# A nanobody against dephospho-CoA kinase, side chain by side chain

This site on a Staphylococcaceae dephospho-CoA kinase poses a mixed chemical problem. One helical patch exposes hydrophobic side chains among arginines, while another presents acids, an arginine, serines and accessible backbone. A binder covering both must bury nonpolar surface while compensating polar groups for the water they lose.

Target sequence: MNSIIGLTGGIASGKSTASAYIEDRGYPVLDADKFSRKATAKGGPSYPGIIEAFGEDILAPDGEIDRQKLGSIIFSDPRRRKVLNGLVHPEIRRMMNEERDRLLKENHVFLDIPLLFENGLDDQCDITLTVYVDESTQKSRLMERNGLSGAEAESRIGSQMPLSEKRDRSDHVLDNSGSRENLYEQIEQFLAKIEK

Starting nanobody: QVQLQESGGGLVQPGGSLRLSCTASESLSSINNVGWYRQISGKERELVARIRIRSGSTDYSDSVKGRFTITRDNTKNTVYLQMNSLKRGDTAVYYCNAFLRFLFLEFDIWGQGTQVTVSS

Predicted starting complex, target first:
């Protein structure tokens, strides 16, 4: 029986490095953020409804949604957040579930979900897996790799459940405090377990 | 447009106490986190304390742990920083930040800052 594996981590924990390796090993990885971008991009299923609900004033010159404009509208308005969530979340769920069910016929499927535990989506998974680093490593990586100030990095880290809590709740942990080769070895050990 | 207003700064002697307030012009009830940051002269802003609004969980920098306490009052749209046992090294401009990540969006706002000066 093929398994659904929930893959999560924290901001700058190296989850993308892990997911890329897992894909290279031939396992499908469904990325929640990619589905979100697809749903809300021009031509995506959520785009027309968002424009209708919020108006064309939220568009950038290229016709894509201006995230700062839309963010400022929903920042303190729970009603508008609920509207936006209702336009986006069902489309992401539908697209991911359809692709998951199709792929699950042939192989194990990894669901790459940053907010796996925060949104209670771990209940949909047979196995949970967290890519872990300590918080100081998250901060330094955000500053070095994303060009964020220390304050900006802290704000992003604070937007999610502490990564140590995700680690403690997961069935398995990939420690990404070392080299990429060390991470890959841990992934291989995990894959061997699920293949038996 | 949501705005944050800090208050409660001032001059205090070492060992003294102050309570900072960060009041939002609108509800904070669905913000991910509110943080107090400080900018010591000649340095970058650094996190002092953070509260995750939904869970109530808090984080503190090592330099203030045990001395400072962050709390919230959602009925007043206000987050407080109680600062006890103040040291000269706590002298800084203190800023409030409210951060939201929702779906594909990230957005934050900053207050204008309040000066805290610890000197004899």
């Amino acid at each position: 029986m093929n398994s659904i594996i929930g893959l999560t981590g924290g901001i700058a924990s190296g989850k993308s490095t892990a997911s890329a390796y897992i894909e290279d090993r031939g396992y499908p990885v469904l990325d929640a953020d990619k589905f979100s971008r697809k749903a809300t991009a021009k031509g995506g299923p959520s785009y027309p409804g968002i424009i209708e609900a919020f108006g064309e004033d939220i568009l950038a010159p290229d016709g894509e949604i201006d995230r700062q404009k839309l963010g400022s509208i929903i920042f303190s308005d729970p009603r508008r957040r609920k509207v936006l969530n209702g336009l986006v979340h069902p489309e992401i769920r539908r697209m991911m579930n359809e692709e998951r069910d199709r792929l699950l016929k042939e192989n194990h499927v990894f669901l790459d979900i940053p907010l796996l535990f925060e949104n209670g989506l771990d209940d949909q998974c047979d196995i949970t897996l967290t890519v872990y680093v300590d918080e100081s490593t998250q901060k330094s990586r955000l500053m070095e790799r994303n060009g964020l100030s220390g304050a900006e990095a802290e704000s992003r880290i604070g937007s999610q459940m502490p990564l140590s809590e995700k680690r403690d709740r997961s069935d398995h942990v990939l420690d990404n405090s070392g080299s990429r080769e060390n991470l890959y070895e841990q992934i291989e050990q995990f894959l061997a377990k699920i293949e038996k | 447009q949501v705005q944050l207003q800090e208050s409660g700064g001032g001059l205090v002697q070492p060992g003294g106490s102050l309570r900072l307030s960060c009041t939002a012009s609108e509800s904070l009830s669905s913000i991910n986190n509110v943080g107090w940051y400080r900018q010591i002269s000649g340095k970058e802003r650094e996190l002092v304390a953070r509260i995750r609004i939904r869970s109530g969980s808090t984080d503190y920098s090592d330099s203030v742990k045990g001395r400072f306490t962050i709390t919230r009052d959602n009925t007043k749209n206000t987050v407080y920083l109680q600062m006890n046992s103040l040291k000269r090294g706590d002298t800084a401009v203190y800023y409030c930040n409210a951060f939201l990540r929702f779906l594909f969006l990230e957005f934050d706002i900053w207050g204008q800052g309040t000066q805290v000066t610890v000197s004899s």

Nothing here is measured experimentally; structures and binding effects alike are computed predictions. Numbering runs sequentially along each chain, not by an antibody scheme. Each variant introduces substitutions into the running best, initially the starting nanobody.

## The loops and their polar partners

In terms of predicted binding, R50Q with F104L and E106K is a step backward from the running best. Beforehand, binder R50 in CDR2 forms salt bridges with target E135 and E154. In CDR3, binder E106 pairs with target R156, and binder F104 lies against target residues including R67 and L70. The variant cannot be placed reliably, so its contacts are unknown. Removing one paired charge and reversing another is a plausible cause, though the effects cannot be separated.

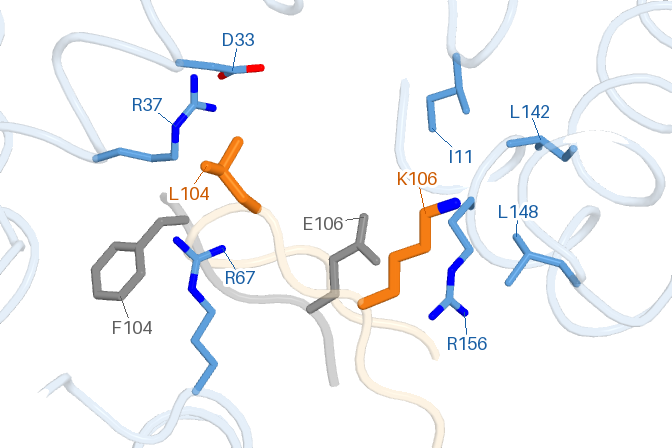
F104L and E106K, laid onto the earlier pose near target R67 and R156, with old side chains gray, new ones orange and target residues blue. These views use one predicted model apiece and draw its polar contacts as dashes; only those that persist from model to model count as bonds in the text.

For the R101A variant, the predicted affinity improves, and it becomes the running best. The arginine rests against target S159, whereas alanine hardly reaches it, and binder N32 gains a hydrogen bond to that serine's backbone. Removing the broad guanidinium group may let CDR1 settle closer.

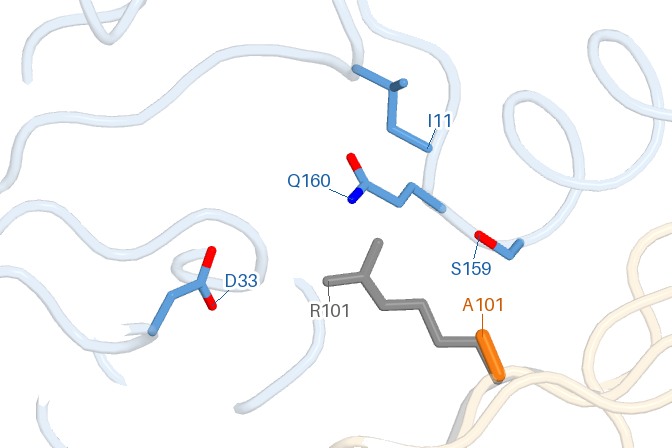
R101A beside target S159 and Q160.

The binder bearing S30G is predicted to stick better than the running best, and the substitution is kept. This CDR1 position gives up a hydrogen bond to target R81, but the backbone of binder S29 gains one. Glycine's flexibility probably permits the exchange.

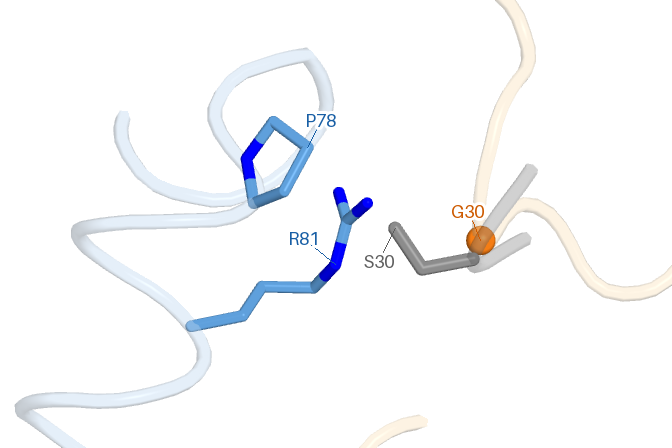
S30G near target P78 and R81.

## CDR3 and the patch around target F75

In terms of modelled binding, I31A with L100F and F102L is a step backward. Binder position 31 loses target F75, and position 100 keeps that contact but loses target I74. Leucine at 102 picks up target F75 while leaving L84 and N85. Thinner coverage of this patch may contribute, as may the loss of binder S29's backbone bond.

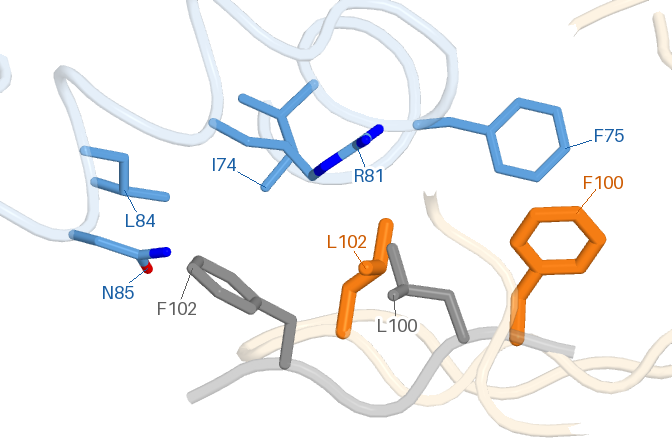
F102L and L100F among target I74, F75, R81, L84 and N85.

For the variant combining R54P, F102Y and F107K, the computed affinity improves, and all three are carried forward. Proline drops a glancing contact with target E118. Tyrosine leaves target L84 but hydrogen-bonds to target N85 and the R81 backbone. Binder F107 had covered target Q68, G71, S72 and F75, of which lysine retains only F75. This comparison alone cannot assign the credit.

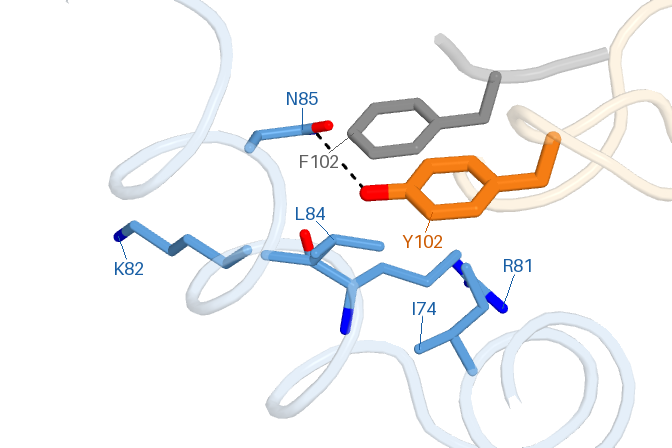
F102Y near target I74, R81 and N85.

The binder bearing Y102F is expected to stick about as well as the running best, which keeps its tyrosine. Without the hydroxyl, the hydrogen bonds disappear and the ring regains target L84. Those bonds apparently bring little net benefit, perhaps because they merely replace bonds to water.

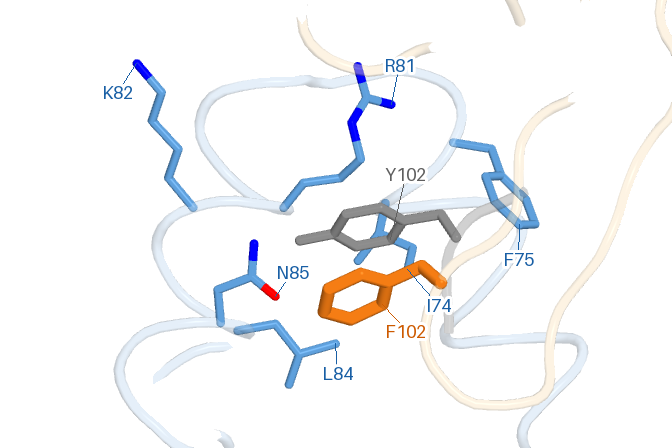
Y102F near target I74, R81, L84 and N85.

In terms of predicted binding, P54R is neither a gain nor a loss, so proline stays. Arginine adds a hydrogen bond to target N119 where proline has no lasting contact. With both reversions neutral, F107K becomes the likeliest source of the earlier gain, although it is not tested alone and its contacts do not show why.

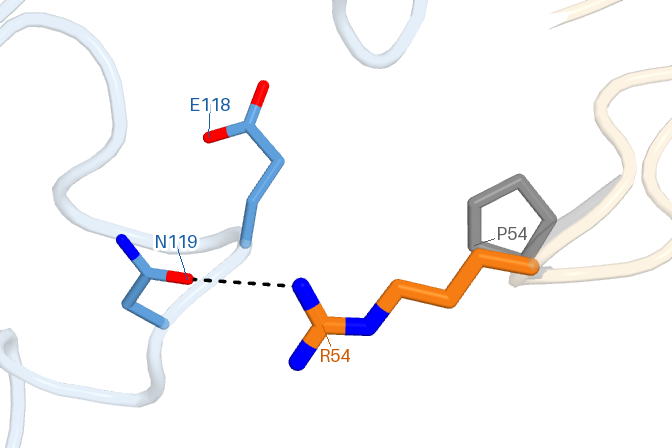
P54R beside target E118 and N119.

For the variant combining L100F, A101K and Y102F, the predicted affinity improves, giving a new running best. Binder F100 reaches target R81 as well as F75, which leucine already touched. Binder K101 only brushes target S159, and binder F102 trades hydrogen bonds for contact with target L84. An aromatic ring at 100 could suit both a neighboring phenyl ring and arginine's flat guanidinium group. However, L100F also appeared in an earlier losing combination, so any benefit may depend on context.

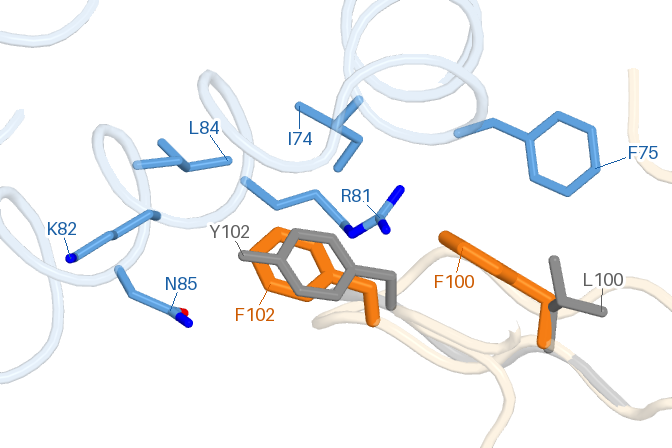
Y102F and L100F among target I74, F75, R81 and L84.

## Between target S155 and R81

The binder bearing F99N is predicted to stick far worse than the running best. Phenylalanine lies across target S155, R156 and S159, while asparagine offers just a hydrogen bond to S155. Binder N32 and R52 also lose bonds to the target backbone. Even this polar surface seems to need a broad side chain, perhaps to brace the surrounding hydrogen bonds.

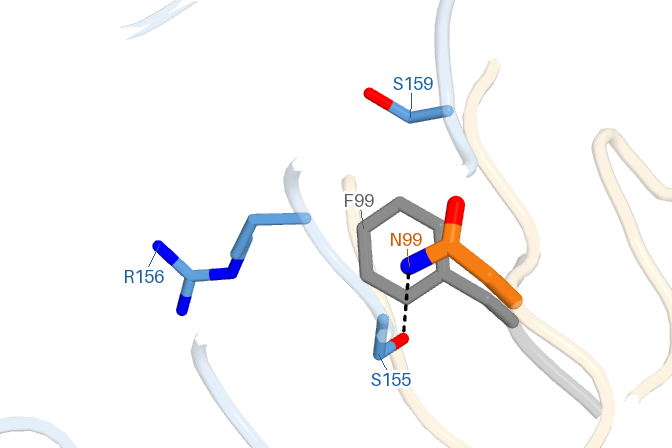
F99N against target S155, R156 and S159.

In terms of computed binding, N33Y with E106L and K107Q is a large step backward. In the running best, binder N33 hydrogen-bonds to the backbone of target S155 and G158, binder E106 pairs with target R156, and binder K107 touches target F75. No dependable pose emerges for the variant. Leucine cannot form the salt bridge, and tyrosine is probably too long to reproduce asparagine's bonds.

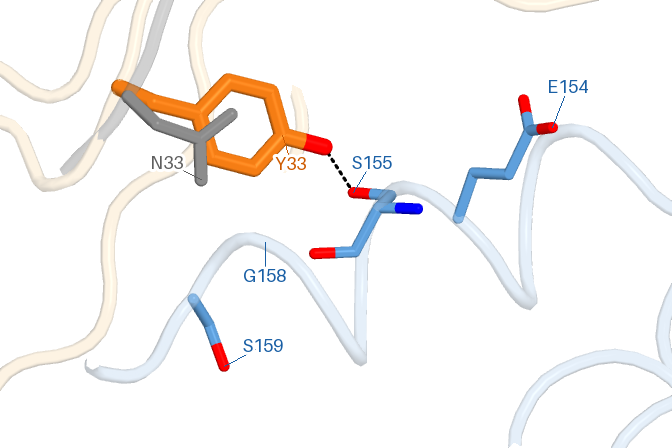
N33Y near target S155, G158 and S159.

For the variant combining G30N, F100V and F104I, the modelled affinity declines. Asparagine adds contact with target P78 and R81, but valine loses target R81 and isoleucine loses target L70. The shorter, branched side chains may cover the helices less well, and replacing glycine may constrain CDR1.

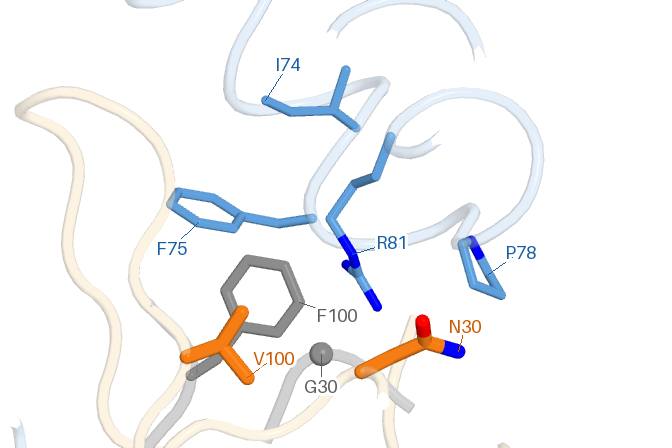
F100V and G30N near target F75, P78 and R81.

The binder bearing S29D, K101S and F102L is predicted to stick about as well as the running best, and is not adopted. Position 29 keeps its backbone bond to target R81 but loses the side-chain bond, and position 101 gives up its faint contact with target S159. Leucine at 102 leaves target R81 and N85 but holds I74 and L84, suggesting that a smaller hydrophobic residue can serve in this setting.

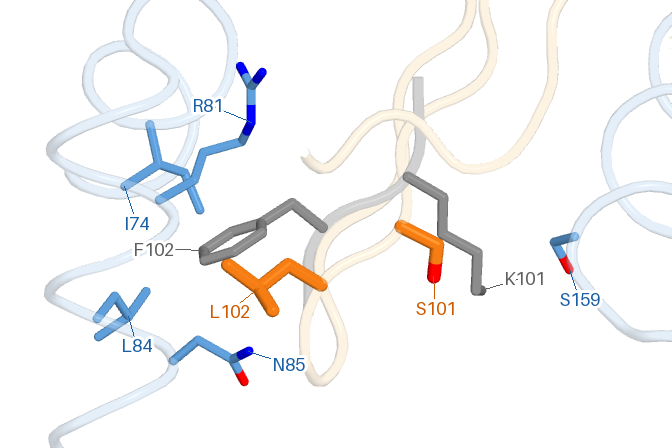
F102L and K101S with target I74, L84 and S159.

## The backbone and acids around target G158

In terms of predicted binding, N33S is a large step backward. Asparagine's bonds to the backbone of target S155 and G158 vanish, and serine only grazes that stretch. Binder N32 also loses its bond to target S159. Polarity alone appears insufficient: the amide's reach and geometry probably matter.

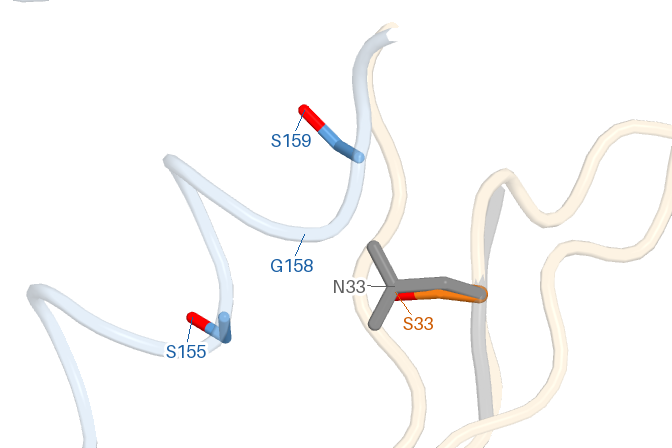
N33S beside target S155, G158 and S159.

For the variant combining N33W, F100L and E106I, the expected affinity declines sharply. Tryptophan leans on target S155 without asparagine's backbone bonds, and isoleucine forfeits the salt bridge to target R156. Leucine keeps target F75 and R81 and adds I74, so the polar losses are the likelier explanation.

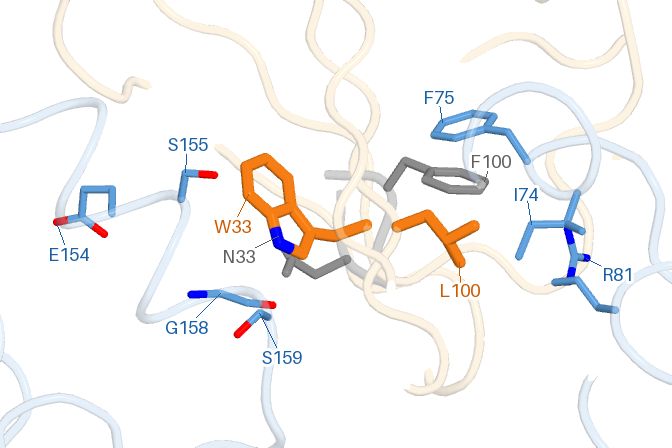
N33W and F100L with target F75, R81, S155 and G158.

The binder bearing G30D, N33F and F100Q is predicted to stick far worse than the running best. Its placement is too uncertain to describe new contacts. Position 30 loses flexibility, position 100 loses the ring facing target F75 and R81, and phenylalanine at 33 has no side-chain group to hydrogen-bond with the target backbone. Given N33S, that last change could be enough.

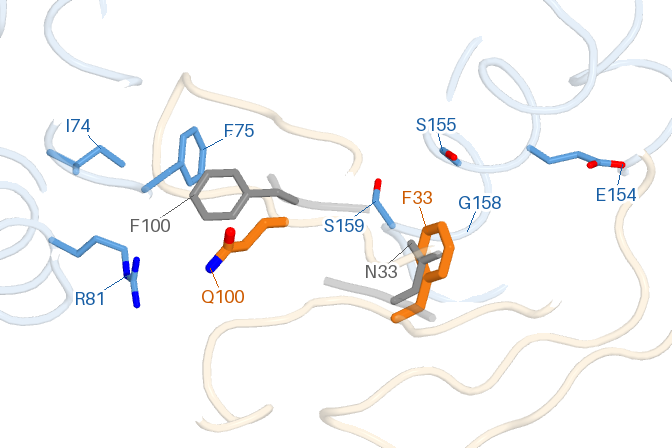
N33F and F100Q with target F75, R81, S155 and G158.

In terms of modelled binding, R50L is a step backward. Leucine still touches target G158, but loses the salt bridges to target E135 and E154 and the bond to the latter's backbone. This single substitution supports the inference that these acids favor a positive partner.

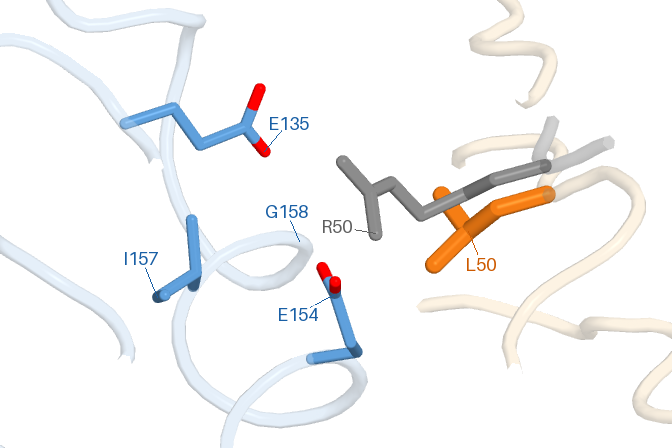
R50L near target E135, E154 and G158.

## The helix carrying target L84

For the L103Y variant, the predicted affinity holds steady, and leucine stays. Tyrosine keeps target L84, adds V88, and hydrogen-bonds to target N85 and H89. As at binder position 102, the cost of stripping water from a hydroxyl may cancel its new bonds.

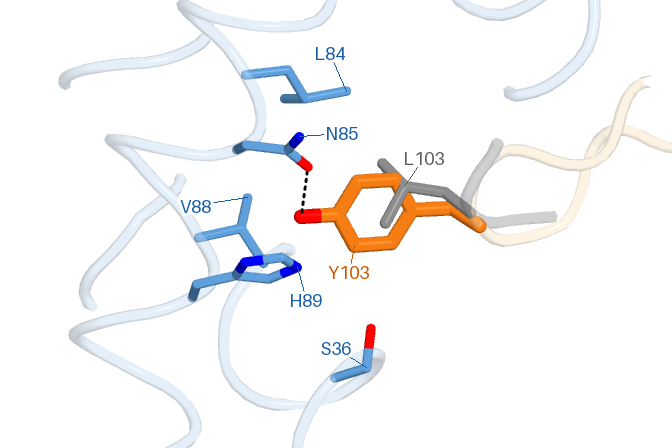
L103Y among target L84, N85, V88 and H89.

The binder bearing F102K is expected to stick worse than the running best. Phenylalanine nestles against target I74, R81, L84 and N85, whereas lysine merely skims I74 and R81. A positive charge probably fits poorly on a hydrophobic patch beside an arginine.

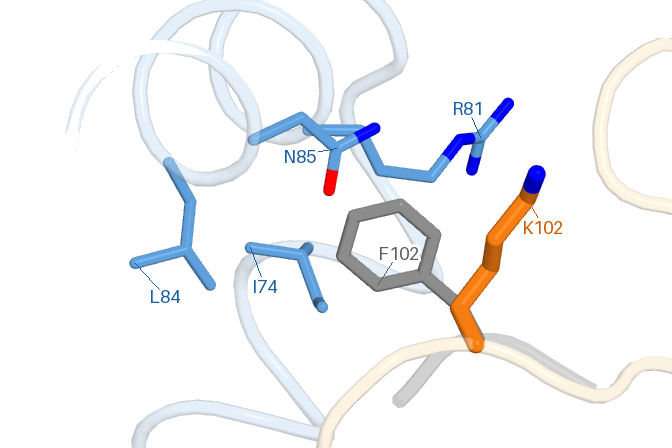
F102K near target I74, R81, L84 and N85.

## The whole interface

The best design overall carries S30G, R54P, L100F, R101K and F107K relative to the starting nanobody, and its predicted binding is far better.

Final sequence: QVQLQESGGGLVQPGGSLRLSCTASESLSGINNVGWYRQISGKERELVARIRIPSGSTDYSDSVKGRFTITRDNTKNTVYLQMNSLKRGDTAVYYCNAFFKFLFLEKDIWGQGTQVTVSS

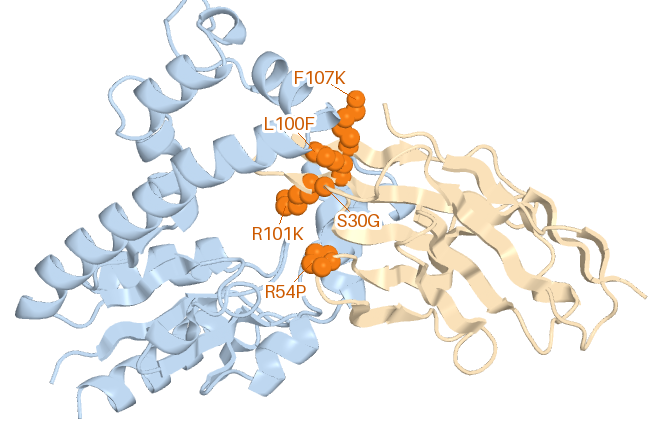
The final complex, with the target pale blue, the binder pale orange and side chains that differ from the start as orange spheres.

On the polar patch, the predictions favor an asparagine at binder position 33 to meet the backbone of target S155 and G158, a broad ring at binder 99, and an arginine at binder 50 facing target E135 and E154. Single substitutions support each. They also favor keeping binder E106 opposite target R156, though that evidence comes only from combinations.

On the hydrophobic patch, they favor an aromatic residue at binder 102, or leucine in some settings, and flexible glycine at binder 30. Less certainly, they favor phenylalanines at binder 100 and 104 and lysine at 107. Binder positions 54, 101 and 103 tolerate some variety, although alanine does better than arginine at 101.

The predictions argue against shortening or enlarging binder N33, replacing F99 with a small polar residue, removing the paired charges, or putting lysine at 102. They also give little reward for extra hydrogen bonds from binder positions 54, 102 and 103.